# Mutating a minibinder against the TipA HTH domain

The binder covers a mostly helical surface on the HTH merR-type domain of TipA, a transcriptional activator from Streptomyces coelicolor. Aromatic and leucine side chains form a hydrophobic patch there, with acidic residues alongside.

Target sequence: MSYSVGQVAGFAGVTVRTLHHYDDIGLLVPSERSHAGHRRYSDADLDRLQQILFYRELGFPLDEVAALLDD

Starting minibinder, 94 residues: SLAERAERLAEKVERSGYAEGARGRVFRTFLEIVVALEAAEERSPEEAREVERRGELMLLALQQLAAKSGPERRELFEEAIEILGEALERMRRQ

Predicted starting complex, target first:
């Protein structure tokens, strides 16, 4: 199933701006785009987002989070 | 003590060359959390709950890293998981 950026922001307790930023820097790139070009997130994208948030809460900077997840 | 075990593991990781960048921060943060968990009796209830939460998050991180690692590196993460799990269990019994 896929979710909009607004749905994901609500589920994860983050802002849409945060999700756009993660996309822009390549940390969390939505798996799909809609016909209109809107971001669509998969269940796997949500799992990755939760891992990002765990590391962020532990105090890891974003570049190190990316390195750990893409290792 | 568990802190001493955690310190020896971190030194082993450092000598192996695995301690650079993000991976090094994982093991340093792991050590800090184990030390904090062993000192939990000296903390306010709010501080103790925060350390426990950090311990739980670190355990999830170590499990994820272990699952994606080859056998040699997996052993390092599994040892960290064992130490951290014991520290959390001891704190919860207090």
């Amino acid at each position: 199933m896929s979710y909009s950026v607004g749905q994901v922001a609500g589920f994860a307790g983050v802002t849409v701006r945060t999700l756009h930023h993660y996309d822009d820097i390549g940390l969390l790139v939505p798996s799909e785009r809609s016909h209109a070009g809107h971001r669509r997130y998969s269940d796997a994208d949500l799992d990755r987002l939760q891992q990002i948030l765990f590391y962020r809460e532990l105090g890891f900077p974003l570049d190190e989070v990316a390195a750990l997840l893409d290792d | 003590s568990l802190a001493e075990r955690a310190e020896r593991l971190a030194e082993k990781v450092e000598r192996s060359g695995y301690a650079e960048g993000a991976r090094g921060r994982v093991f340093r943060t792991f050590l800090e959390i184990v030390v904090a968990l062993e000192a939990a009796e000296e903390r306010s209830p709010e501080e103790a709950r925060e350390v426990e939460r950090r311990g739980e998050l670190m355990l999830l991180a170590l499990q994820q890293l272990a699952a994606k690692s080859g056998p040699e590196r997996r052993e390092l993460f599994e040892e960290a998981i064992e130490i951290l799990g014991e520290a959390l269990e001891r704190m919860r019994r207090q």

Binder helices 2 and 3 cover the target's hydrophobic F54, Y55, L58, F60 and L68 and reach its acidic E57, E64 and D71. All structures and effects described here come from computation, not from experiment.

## Design 1

Helix 3 receives two mutations, R to K at position 54 and A to I at position 61. R54 only grazes target E57 and L58, while A61 rests on target Y55.

The modelled interface improves greatly, making this the running best. K54 meets target L58, and I61 spans target F54 and Y55. Binder T29 now reaches target F60, although binder Q64 loses its hydrogen bonds. Isoleucine probably fills the aromatic patch better, but the two mutations are not separated here.

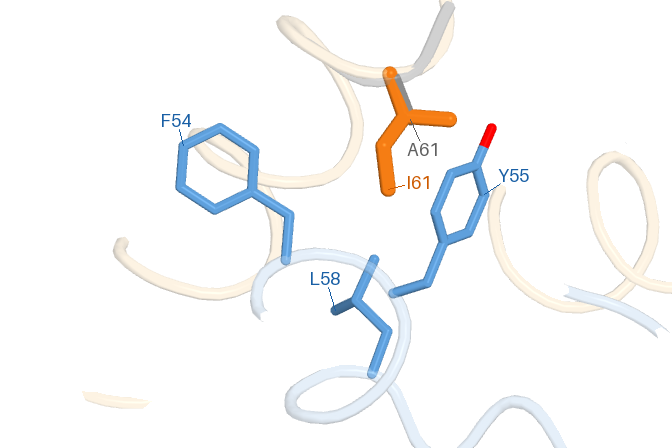
A to I at position 61, with the old side chain gray, the new one orange, and target F54, Y55 and L58 blue. Only one of the repeated predictions is pictured each time, with dashes for its possible hydrogen bonds; the text counts only contacts that most of the models share.

## Design 2

The mutations are A to P at position 22, R to Y at position 23 and E to A at position 72. In helix 2, A22 touches target E64 and L68, and R23 forms a salt bridge with target D71. E72, in helix 4, has no lasting contact.

Predicted affinity is about the same, and the running best stands. P22 keeps alanine's contacts. Y23 lies against target L68 and hydrogen-bonds to D71, perhaps offsetting the lost salt bridge.

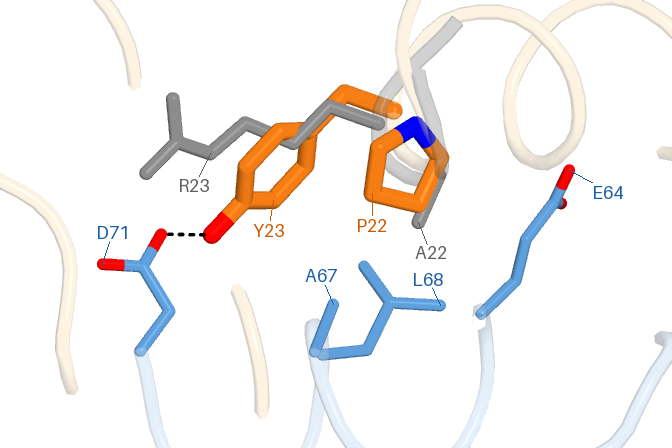
A to P at position 22 and R to Y at position 23, with target E64, A67, L68 and D71.

## Design 3

This design combines A to M at position 22 with L to V at positions 57 and 65, both in helix 3. A22 touches target E64 and L68, L57 covers target F54, E57 and L58, and L65 skims target Y55 and L68.

The predicted effect is strongly negative, so the mutations are dropped. V57 no longer reaches target E57, and binder K68 loses its hydrogen bonds to the target backbone. Methionine may crowd the interface, or the valines may be too short.

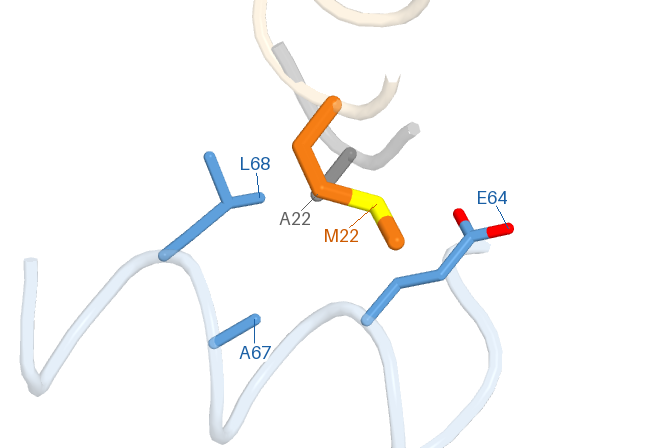
A to M at position 22, with target E64, A67 and L68.

## Design 4

A to P at position 22 is paired with R to H at position 53. A22 sits against target E64 and L68; R53, in helix 3, forms a salt bridge with target E57.

The predicted effect is neutral, and neither is kept. H53 hydrogen-bonds to target E57, plausibly replacing the charge pair, while binder R23 loses its bridge to target D71.

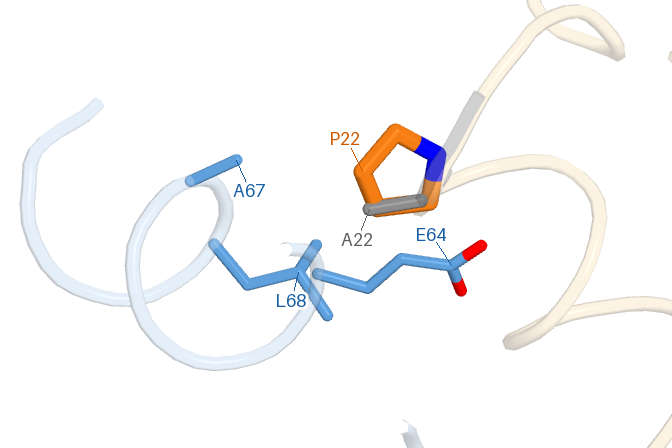
A to P at position 22, with target E64, A67 and L68.

## Design 5

Next come R to K at position 25, L to R at position 57 and I to A at position 61. R25, in helix 2, lies along target F60 and P61 and pairs with E64. L57 and I61 together cover target F54, Y55, E57 and L58.

Predicted affinity falls sharply, and the running best stays. K25 retains the salt bridge and hydrogen-bonds to the backbone of target G59, while R57 pairs with target E57. However, neither R57 nor A61 touches target F54. The new polar contacts seem a poor exchange for hydrophobic burial.

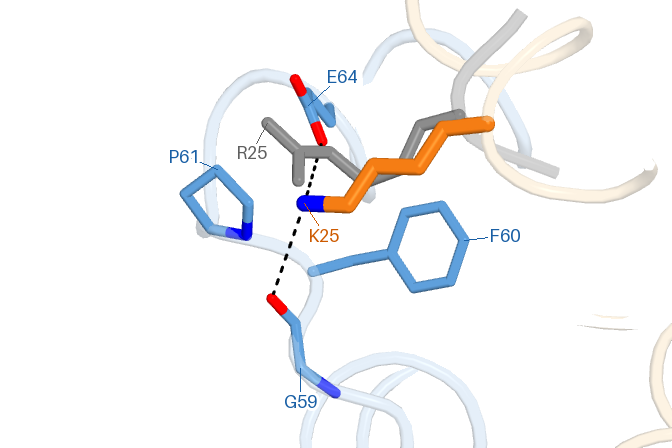
R to K at position 25, with target G59, F60, P61 and E64.

## Design 6

R to Y at position 23 accompanies I to A at position 61. R23 pairs with target D71, and I61 contacts target F54 and Y55.

This design is less likely to bind, by the model, and is set aside. A61 still touches both rings and binder Q64 regains its hydrogen bonds, but binder T29 and K54 lose their packing. Since Y23 is tolerated in design 2, the smaller residue at 61 is the likelier cause.

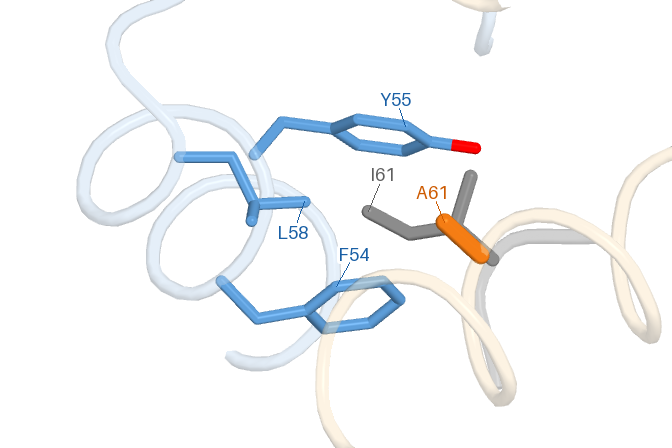
I to A at position 61, with target F54, Y55 and L58.

## Design 7

Helix 3 takes R to H at position 53 and L to I at positions 57 and 60. R53 pairs with target E57, L57 covers target F54, E57 and L58, and L60 touches target F54.

Predicted affinity rises, and all three mutations enter the running best. H53 hydrogen-bonds to target E57, and the isoleucines keep the leucines' partners. Their branching may fit more snugly around target F54, though the contacts alone do not explain the gain.

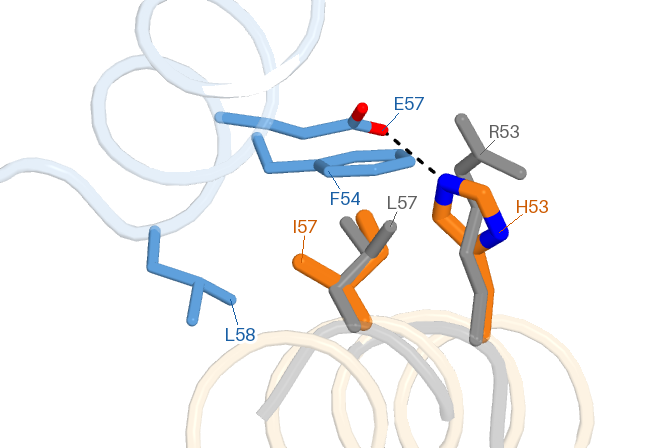
L to I at position 57 and R to H at position 53, with target F54, E57 and L58.

## Design 8

The mutations are R to W at position 23 and Q to F at position 64. R23 bridges to target D71; Q64, in helix 3, leans on target Q51.

Predicted affinity hardly moves, leaving the running best in place. W23 contacts target L68 and D71, and F64 stays on target Q51. Binder R73 takes over the salt bridge to D71, which may help balance the exchange.

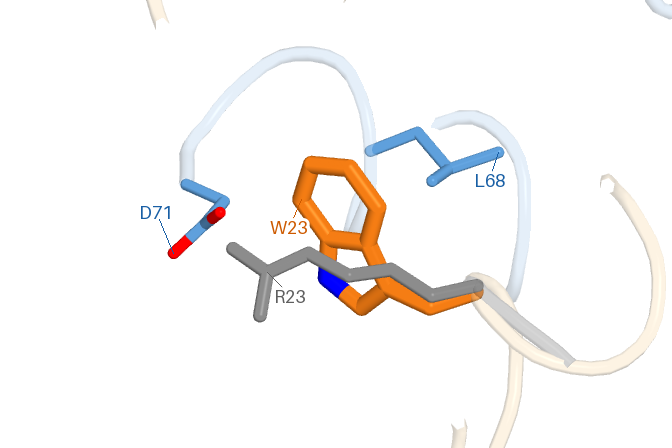
R to W at position 23, with target L68 and D71.

## Design 9

Helix 2 receives A to M at position 22 and R to F at position 25. A22 touches target E64 and L68, while R25 contacts target F60 and P61 and pairs with E64.

The modelled interface deteriorates severely, and both are discarded. M22 additionally reaches target A67. F25 lies on target G59, F60 and P61 but cannot form the salt bridge. Crowding at 22 and an unpaired target E64 could both contribute.

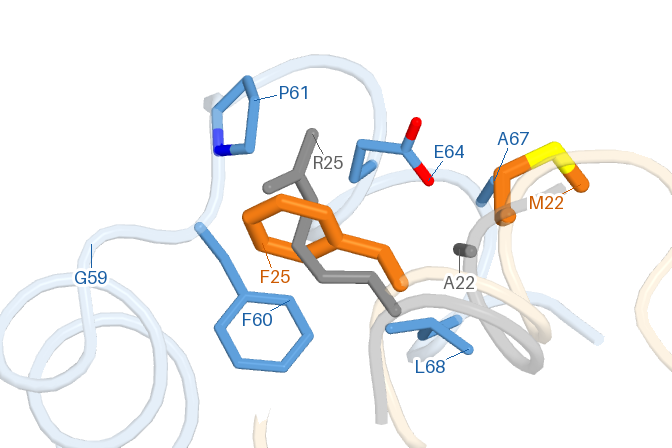
R to F at position 25 and A to M at position 22, with target F60, P61, E64, A67 and L68.

## Design 10

Y to E at position 18 joins R to Y at position 23 and E to A at position 72. R23 pairs with target D71; neither E72 nor the loop residue Y18 has a stable contact.

The predicted effect is positive, and this becomes the running best. Y23 touches target L68 and hydrogen-bonds to D71, which also gains a salt bridge from binder R73. E18 and A72 make no stable contacts. Because Y23 and A72 also appear in the neutral design 2, E18 may help indirectly, but other differences leave this uncertain.

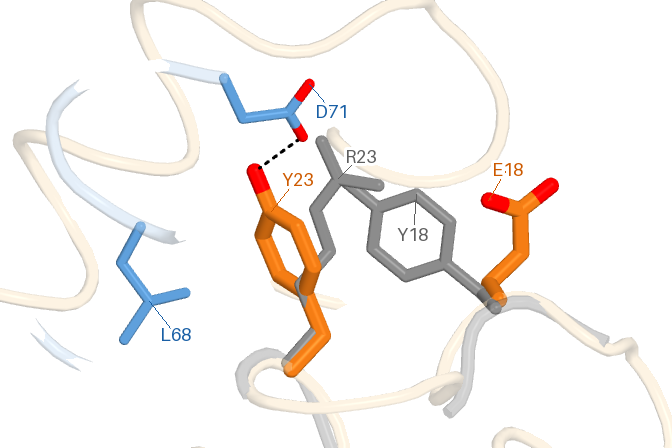
R to Y at position 23 and Y to E at position 18, with target L68 and D71.

## Design 11

This design has A to S at position 19, R to K at position 25 and K to R at position 68. The loop residue A19 lacks a steady partner, R25 pairs with target E64, and K68, in helix 3, hydrogen-bonds to the backbone of target L68 and L69.

Predicted affinity falls, so none is kept. K25 touches target F60 and P61 but loses E64, and R68 bonds to the backbone of target L68 and D71. Lysine keeps the salt bridge in design 5, so it may simply hold it less reliably than arginine.

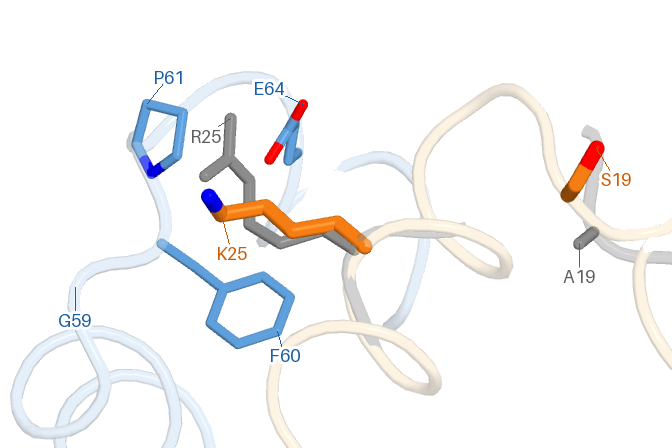
R to K at position 25 and A to S at position 19, with target G59, F60, P61 and E64.

## Design 12

A to P at position 22 comes with E to R at position 50. A22 meets target E64 and L68; E50, in helix 3, has no persistent contact.

By the model, binding is about equally likely, and the running best holds. P22 preserves the contacts and R50 adds none, which probably explains the tie.

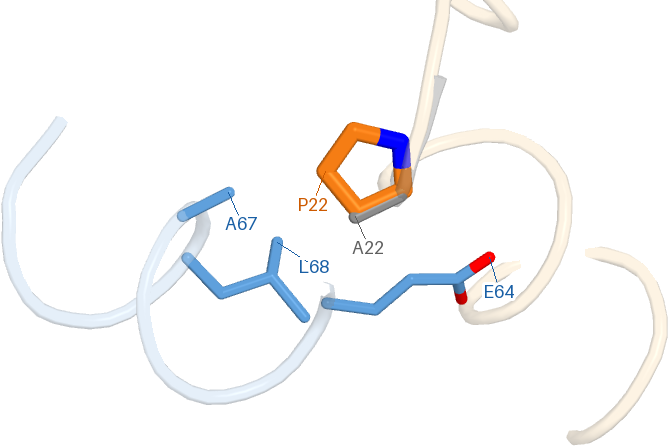
A to P at position 22, beside target E64, A67 and L68.

## Design 13

The mutations are L to A at position 31, in helix 2, and I to V at position 81, in helix 4. Neither original residue consistently touches the target.

The predicted effect is neutral, and they are not retained. Binder Q64 slips off target Q51, but both new residues remain outside the interface, where trimming appears tolerated.

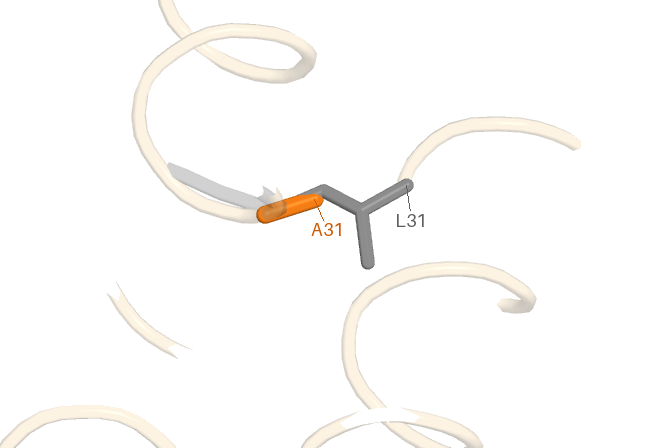
L to A at position 31, with no target residue near enough to show.

## Design 14

A to P at position 22 is combined with M to I at position 58. A22 contacts target E64 and L68; M58, in helix 3, rests on target L58.

Predicted affinity is essentially unchanged, and the running best remains. Both replacements keep the same partners, suggesting an equivalent fit. Binder T29 and L65 gain contacts with target L58 and L68, respectively, without evident benefit.

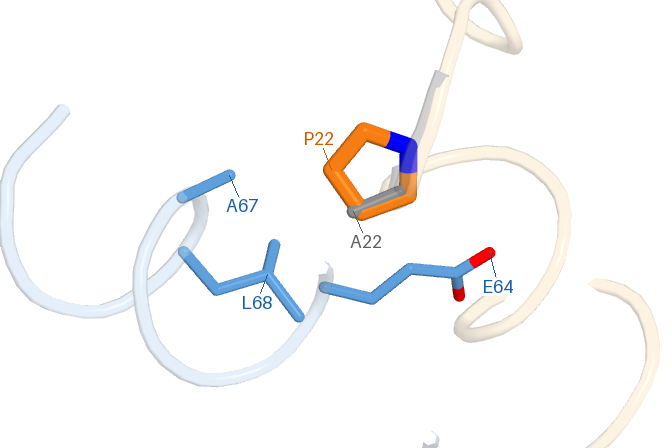
A to P at position 22, near target E64, A67 and L68.

## What the target wants

The overall best is design 10, which also carries the mutations of designs 1 and 7. Its interface is confidently modelled, and its predicted affinity is far above that of the start.

Final sequence: SLAERAERLAEKVERSGEAEGAYGRVFRTFLEIVVALEAAEERSPEEAREVEHKGEIMLIILQQLAAKSGPARRELFEEAIEILGEALERMRRQ

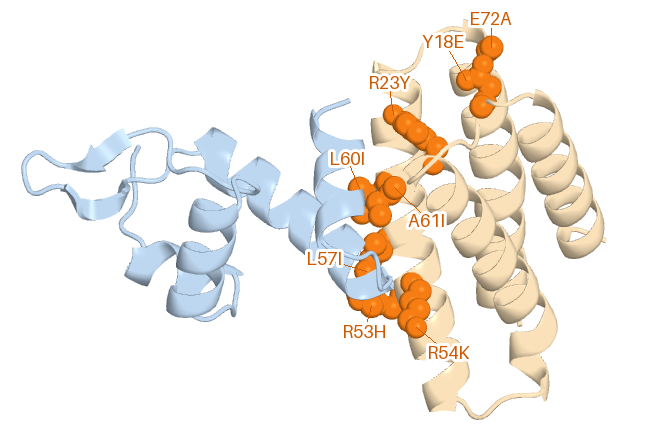
The final complex, with the target pale blue, the binder pale orange, and side chains that differ from the start as orange spheres.

The predictions favor hydrophobic coverage of target F54, Y55 and L58, here by isoleucines at binder positions 57, 60 and 61, supported by K54 and M58. On helix 2, they favor a compact residue at 22, alanine or proline, while V26 and T29 cover target F60.

Around this core, they favor polar partners for the target's acids: binder R25 for E64, H53 or R53 for E57, and Y23 with R73 for D71. Binder K68 holds the target backbone.

They disfavor designs with methionine at 22, lysine or phenylalanine at 25, valine or arginine at 57, or alanine at 61. Each was tested alongside other mutations, so these individual preferences remain inferences.